# A nanobody against a gammaproteobacterial Hpt domain

Target, an Hpt domain-containing protein from Gammaproteobacteria: MNQNGKSSSDSVAIQLAELQESYILKLDQKLSEILNLWLSSKTSNHSKESMHKLYRAVHAVAGTSSILNITQVSRVCIEIQNILLPMTNGSSDEDQNIALLEDQFKKLDLVFKNRDFNPKPINLNN

Starting nanobody: EVQLVESGGGLVQPGGSLRLSCTASGMSFDNGLMGWYRQAPGNQRELAATILTDDFTAYADSVKGRFTISRDKNTVYLQMNSLKPEDTAVYYCHLFVRTRGGEAYEYWGQGTQVTVSS

Predicted complex (target, then binder):
């Protein structure tokens, strides 16, 4: 029996693949929500409240897509959350960060429009 | 060293309830998938429930509507209601994590026995 940091069973790998498939079905809605929050943040002139709301949404998708090996989405969302986090703390150059966010949200929009999420099989390294 | 400490198993009559808990220690993580798998004698280990966030959970069909998984940081809870003899199994806490380099690891608890018998 494999324990603590050792190899997984085939049933766990099958379950992770099913979770991956289930999450991909939801990604259109989740990415659309994030893109709408980005647009709303522009209307509010990137208010602290709007950027914090955007951060929470991006952070959730970054985490789930990363654990489920959906790398086309996770790579972009991780970059976005890393730019957003210092902005929510109020200790960052706002103009430079907005420019970086514009670039990253263009990439996210492309991933969303192409709908090529292209997940990788989840391998367990135990 | 990551350790999973389970509690809450026991003997209960059909229709009864139990609450399992499991705490992961030895690691700080934001994005660990936690949950329970169960194994009855002679069967393969199967998912009971798993959670990453409040909005990302999964349940085996056989437990939907009766079991509820929840999480507070590194502690995961399984509320098991309307228990049936078919729920009798060893329940293993499970943690799946990914490093910054993208490598995946899983960890298992030692298991806690749940017995549903009249």
């Amino acid at each position: 029996m494999n324990q603590n940091g050792k190899s997984s069973s085939d049933s766990v790998a099958i379950q992770l693949a099913e979770l991956q498939e289930s999450y991909i079905l939801k990604l259109d809605q989740k990415l659309s929500e994030i893109l709408n929050l980005w647009l709303s943040s522009k209307t509010s002139n990137h208010s602290k409240e709007s950027m914090h709301k955007l951060y929470r949404a991006v952070h959730a998708v970054a985490g789930t897509s990363s654990i489920l090996n959906i790398t086309q989405v996770s790579r972009v969302c991780i970059e976005i959350q890393n730019i957003l986090l210092p902005m929510t703390n109020g200790s960052s150059d706002e103009d430079q960060n907005i420019a970086l966010l514009e670039d990253q949200f263009k990439k996210l929009d492309l991933v969303f429009k192409n709908r090529d999420f292209n997940p990788k099989p989840i391998n367990l390294n135990n | 060293e990551v350790q999973l400490v389970e509690s809450g198993g026991g003997l209960v009559q059909p229709g009864g309830s139990l609450r399992l808990s499991c705490t992961a220690s030895g690691m700080s993580f934001d994005n660990g998938l936690m949950g329970w798998y169960r194994q009855a004698p002679g069967n393969q280990r199967e998912l009971a429930a798993t959670i990453l966030t409040d909005d990302f959970t999964a349940y085996a069909d056989s437990v939907k509507g009766r079991f509820t998984i929840s999480r507070d940081k590194n502690t995961v809870y399984l509320q098991m209601n309307s228990l049936k003899p078919e729920d009798t199994a060893v329940y293993y806490c499970h943690l799946f994590v990914r490093t910054r380099g993208g490598e995946a690891y899983e960890y298992w608890g030692q298991g806690t026995q749940v017995t549903v018998s009249s």

The site comprised a helical stretch of the target from Ser7 to Tyr23, a second from Gly63 to Leu68 followed by loop residue Asn69, and the tail from Pro121 to Asn126. The binder's framework lay against the first stretch, CDR2 bridged the two, and CDR3 reached across to the tail. Numbering ran sequentially along each chain, without an antibody scheme.

All structures and changes in binding were computed, and none was checked by measurement.

## CDR3 and the CDR2 aromatic

The first variant, alanine 104 to tyrosine, was predicted to match the starting design, which remained the running best. The binder's Ala104 had packed on target Leu124 and made a backbone hydrogen bond with Asn125. Tyrosine instead lay against target Ile67 and Ile122 and bonded to the Ile67 backbone. Binder Phe96 lost Ile122 and Arg98 lost its bond to Ile67, so the ring apparently took over its neighbours' contacts.

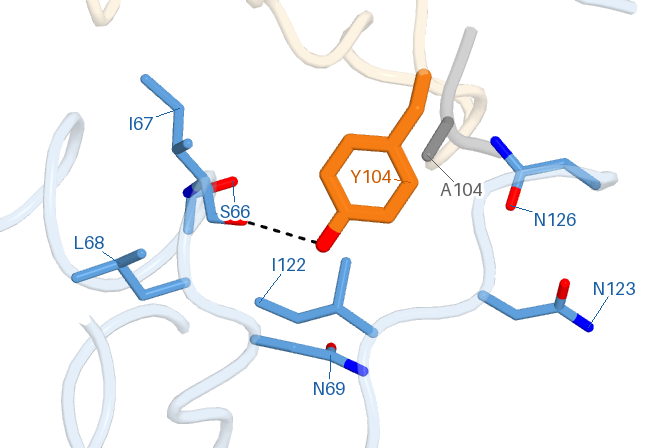
Alanine 104 to tyrosine near target Ile67 and Ile122, with the old side chain gray, the new one orange and target residues blue. Dashes in these pictures mark polar contacts in a single prediction; the description keeps to bonds found in a majority of the models.

Once arginine 98 to serine and glutamate 106 to alanine were in the sequence, predicted affinity was lower. Serine kept arginine's bond to the target's Ser66 backbone but lost the Ile67 bond and the Asn69 packing. Alanine could not replace glutamate's hydrogen bond to target Asn126. The pose shifted, drawing binder Phe96 off Ile67, Ile122 and Leu124. Neither swap could be blamed separately.

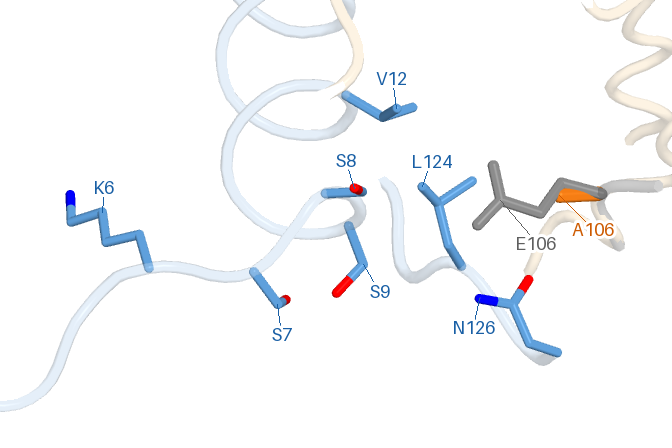
Glutamate 106 to alanine, with target Ser9, Val12, Leu124 and Asn126.

Histidine 94 to valine with arginine 98 to histidine came out far worse than the running best in the prediction. The binder's His94 had rested on target Val12, and Arg98 on Ile67 and Asn69. The variant could not be placed reliably, leaving no new contacts to explain the loss.

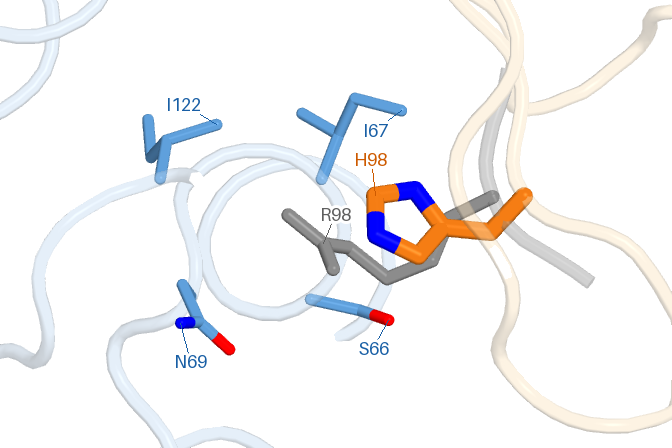
Arginine 98 to histidine, laid onto the earlier design's pose, beside target Ser66, Ile67, Asn69 and Ile122.

The variant with phenylalanine 56 to serine and tyrosine 105 to leucine was predicted to bind more weakly. In CDR2, Phe56 had covered target Leu19, Tyr23, Thr64 and Leu68, a largely nonpolar patch suited to an aromatic ring. Serine only grazed Lys26, although binder Leu52 picked up Leu68. Leucine 105 also lost tyrosine's packing on target Asn125. The missing Phe56 ring seemed the likelier cause, but was not tested alone.

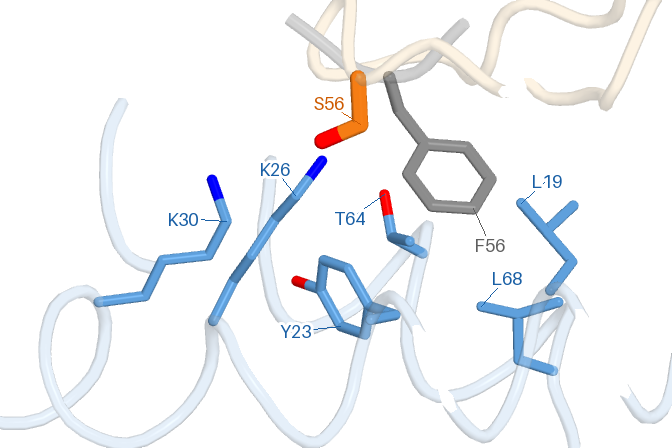
Phenylalanine 56 to serine, with target Leu19, Tyr23, Lys26, Thr64 and Leu68.

## Around the rim of the interface

When glutamate 103 to lysine was applied, computed binding stayed flat. Glutamate had only brushed target Asn125, and lysine brushed Asn126, so the charge probably had little to act on. Binder Ala104 and Tyr105 both let go of Asn125 without evident cost.

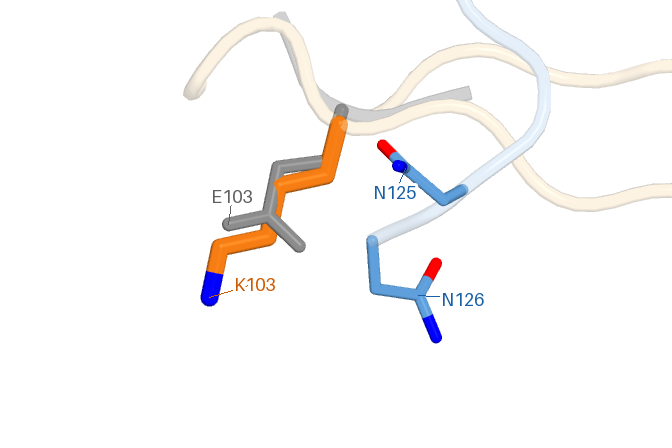
Glutamate 103 to lysine beside target Asn125 and Asn126.

Built into the running best, phenylalanine 96 to leucine with glutamate 103 to threonine preserved predicted binding. Phe96 had spanned target Leu16, Ile67, Ile122 and Leu124, whereas the smaller leucine reached only Leu16 and Ile67. Threonine 103 settled against target Asn125. Either that offset the lost packing, or leucine's remaining contacts sufficed in this setting.

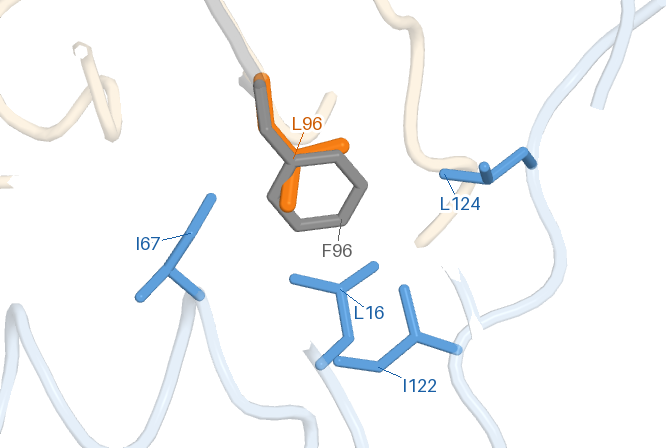
Phenylalanine 96 to leucine among target Leu16, Ile67, Ile122 and Leu124.

Asparagine 31 to aspartate with tyrosine 107 to glutamine stood level with the running best in the model. In CDR1, aspartate packed on target Gly63, which asparagine had only skimmed. Neither residue at binder position 107 held the target steadily. The contacts of binder Ala104 and Tyr105 with Asn125 again disappeared.

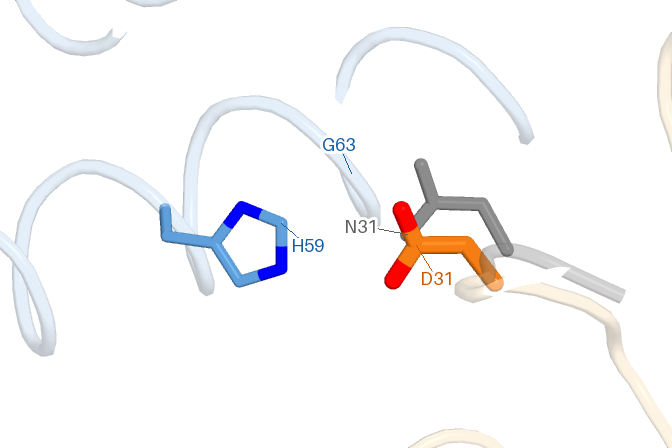
Asparagine 31 to aspartate near target His59 and Gly63.

With tyrosine 107 to leucine alone, expected affinity was unchanged. Neither side chain had a lasting partner on the target, so removing the ring and hydroxyl presumably sacrificed little. Binder Ala104 lost its backbone bond with target Asn125.

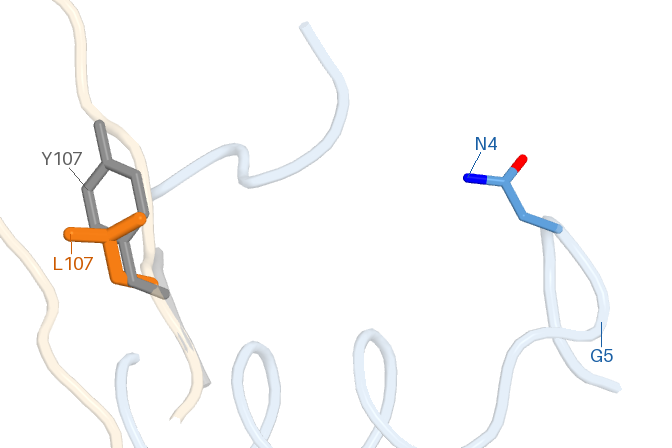
Tyrosine 107 to leucine, with target Asn4 and Gly5.

Tyrosine 107 to methionine was likewise computed to be equivalent. The flexible side chain found no stable contact, and binder Ala104 and Tyr105 released target Asn125. With aromatic, polar and aliphatic residues all faring alike, position 107 appeared to lie outside the working interface.

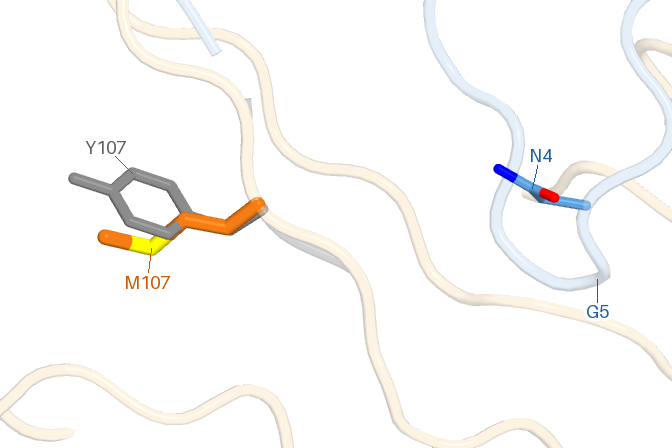
Tyrosine 107 to methionine, with target Asn4 and Gly5.

The tyrosine 105 to isoleucine variant and the running best were predicted to bind about equally. Isoleucine gave up the packing on target Asn125, and binder Ala104 lost its bond there. Meanwhile binder Asp54 formed a salt bridge with target Lys30, and Glu106 packed on Leu124. Tyrosine thus looked dispensable, which strengthened the suspicion that Phe56 explained the earlier paired loss.

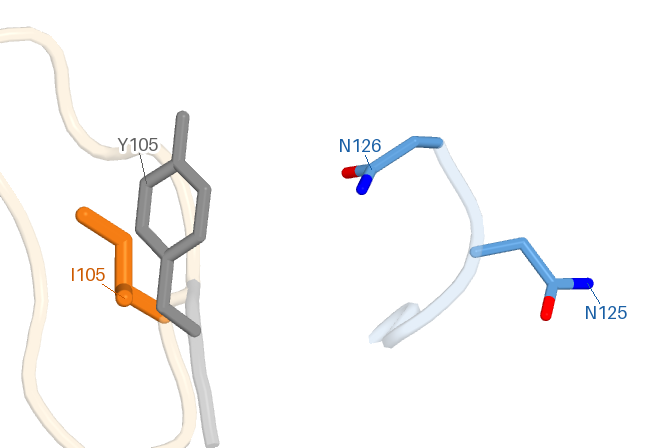
Tyrosine 105 to isoleucine beside target Asn125 and Asn126.

## CDR3 against Val12 and Ile67

When arginine 98 to leucine was applied, predicted binding went up, and this variant became the running best. Arginine had bonded to the backbone of target Ser66 and Ile67. Leucine made no such bonds but kept the packing on Ile67 and Asn69. Elsewhere, binder Thr50 left target Leu19 and Tyr105 left Asn125. The contacts alone did not explain the gain. Plausibly, leucine covered Ile67 without the cost of stripping water from a charged group and immobilising a long chain.

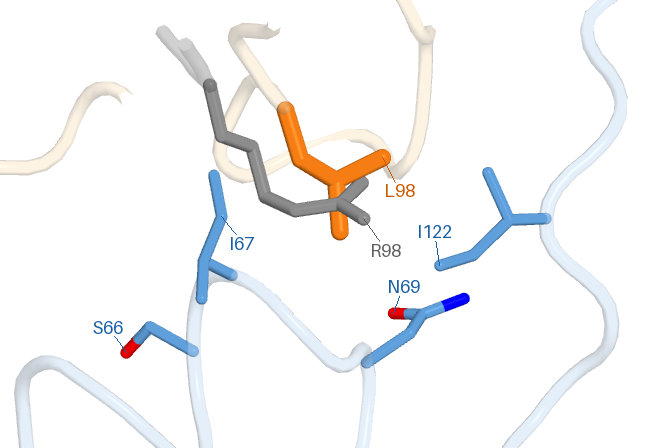
Arginine 98 to leucine against target Ser66, Ile67, Asn69 and Ile122.

Introduced into this new running best, histidine 94 to serine greatly loosened modelled binding. Histidine had packed on target Val12, while serine held nothing steadily. The pose moved, and binder Leu52, Phe96 and Leu98 lost target Thr64, Ile67 and Asn69, respectively. New contacts, including Phe96 on Val12, did not compensate. The histidine ring probably helped seat the whole binder, consistent with the earlier loss in the variant containing valine here.

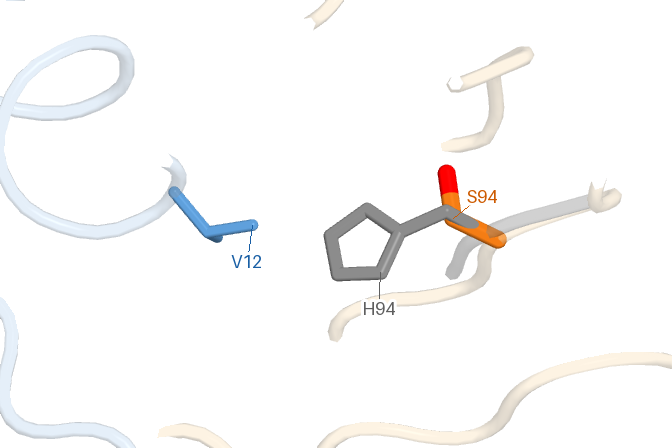
Histidine 94 to serine beside target Val12.

Phenylalanine 96 to leucine with valine 97 to proline was predicted to fall far short of the running best. Of phenylalanine's hydrophobic partners, leucine retained only target Leu124, and proline lost valine's faint touch on Ile67. The binder shifted, bringing its Asn31 and Leu52 onto Ile67 but breaking the hydrogen bond between its Arg45 and target Ser11. Proline lacks a backbone NH and may have distorted the base of CDR3, though its effect was not isolated.

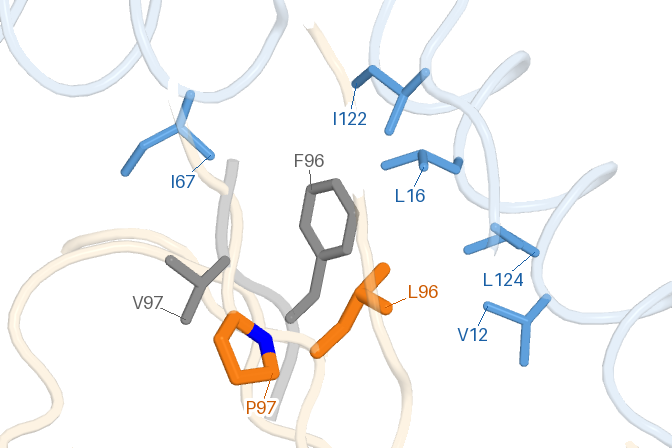
Phenylalanine 96 to leucine and valine 97 to proline, with target Val12, Leu16, Ile67, Ile122 and Leu124.

Once leucine 98 to phenylalanine was in place, predicted affinity was far lower. Leucine had fitted against target Ile67 and Asn69, but the variant yielded no trustworthy pose. Hydrophobicity alone was evidently insufficient. A rigid ring may fit poorly here, which would also agree with the variant containing histidine 98.

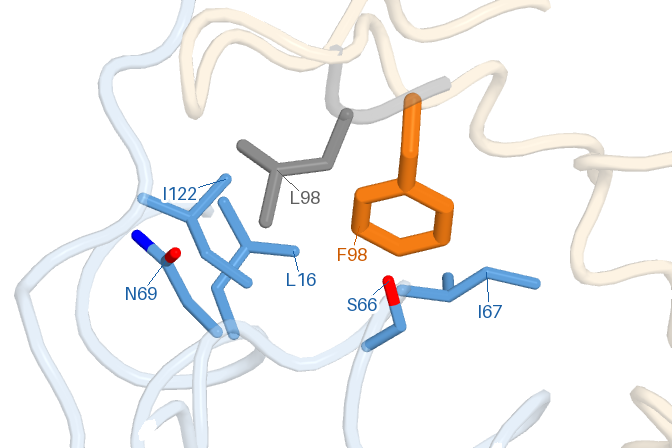
Leucine 98 to phenylalanine, with target Leu16, Ser66, Ile67, Asn69 and Ile122.

## The target's tail and the central patch

Alanine 104 to glycine with glutamate 106 to aspartate was computed to be better, and both swaps were carried into the running best. In the Leu98 design, Ala104 had only skimmed the tail, whereas glycine made backbone hydrogen bonds with target Asn123 and Asn125. Aspartate lost the bond that glutamate had by then formed with target Ser9, and merely grazed Val12 and Asn126. Binder Leu98 gained Ile122, while Glu103 bonded to Asn125 and Tyr105 packed on it. Glycine's flexibility may have let the backbones pair closely, but the credit belonged to the swaps jointly.

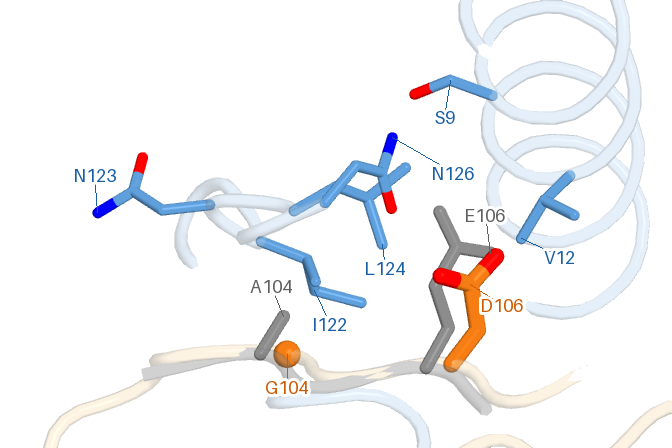
Alanine 104 to glycine and glutamate 106 to aspartate, with target Ser9, Val12 and Ile122 to Leu124, plus Asn126.

The threonine 53 to proline variant was predicted to bind more weakly than the running best. Threonine in CDR2 had no steady target partner, while proline packed on target Gly63 and Ile67, and binder Leu33 and Leu52 gained contacts too. However, binder Phe56 came off target Thr64 and Leu68, and Tyr37 off Ser11. The added packing apparently did not repay the disturbance around Phe56.

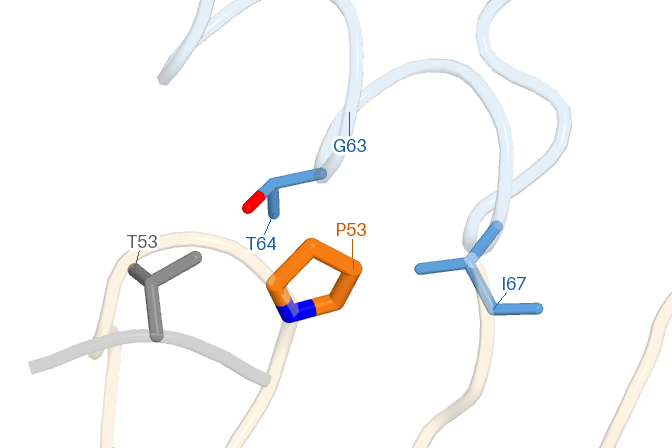
Threonine 53 to proline near target Gly63, Thr64 and Ile67, with the old binder laid onto the new pose.

When phenylalanine 96 to leucine and valine 97 to threonine were applied, predicted binding dropped sharply. Leucine kept only target Leu16, losing Ile67, Ile122 and Leu124. Threonine, like valine, hardly met Ile67. Binder Tyr105 gained target Asn126, and Tyr37 lost Ser11. Leucine 96 had been tolerated in an earlier pairing, so the loss could have reflected the change at 97, the different background, or both.

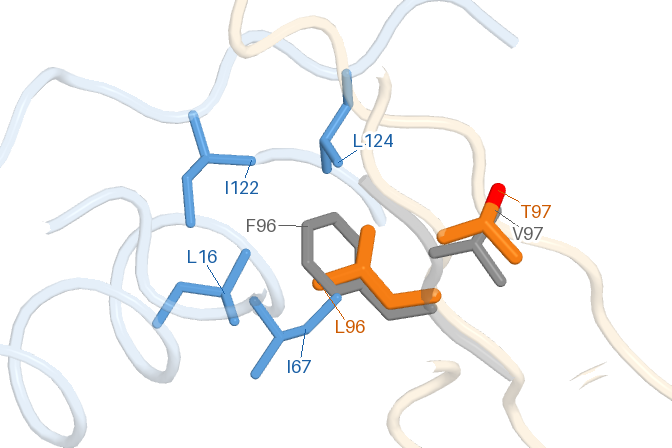
Phenylalanine 96 to leucine and valine 97 to threonine, with target Leu16, Ile67, Ile122 and Leu124.

## The assembled interface

The overall best design carried arginine 98 to leucine, alanine 104 to glycine and glutamate 106 to aspartate. It was predicted to bind far better than the start, with moderate confidence in the modelled interface.

Final nanobody: EVQLVESGGGLVQPGGSLRLSCTASGMSFDNGLMGWYRQAPGNQRELAATILTDDFTAYADSVKGRFTISRDKNTVYLQMNSLKPEDTAVYYCHLFVLTRGGEGYDYWGQGTQVTVSS

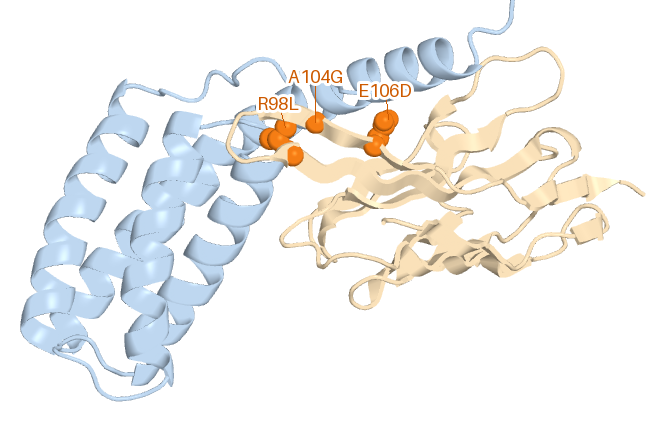
The final complex, with the target pale blue, the binder pale orange and side chains that differ from the start as orange spheres.

The predictions favored a binder that covered the target's nonpolar patches with well-fitted side chains. Binder His94 sat on target Val12, alongside framework Tyr37 and Trp108. Phe56 covered Leu19, Tyr23, Thr64 and Leu68, while Phe96 joined Leu16 and Ile67 to the tail's Ile122 and Leu124. Position 98, against Ile67 and Asn69, did best with a medium-sized aliphatic residue, leucine.

Along the tail, the models preferred glycine 104 together with aspartate 106, with the binder's backbone bonded to target Asn123 and Asn125. Binder positions 103, 105 and 107 tolerated other side chains in the starting background, and single contacts with Asn125 were often lost without predicted cost.

The predictions argued against serine at binder position 94, phenylalanine at 98 and proline at 53. On the less direct evidence of paired swaps, they also discouraged shrinking Phe56, or replacing Val97 while reducing Phe96 to leucine.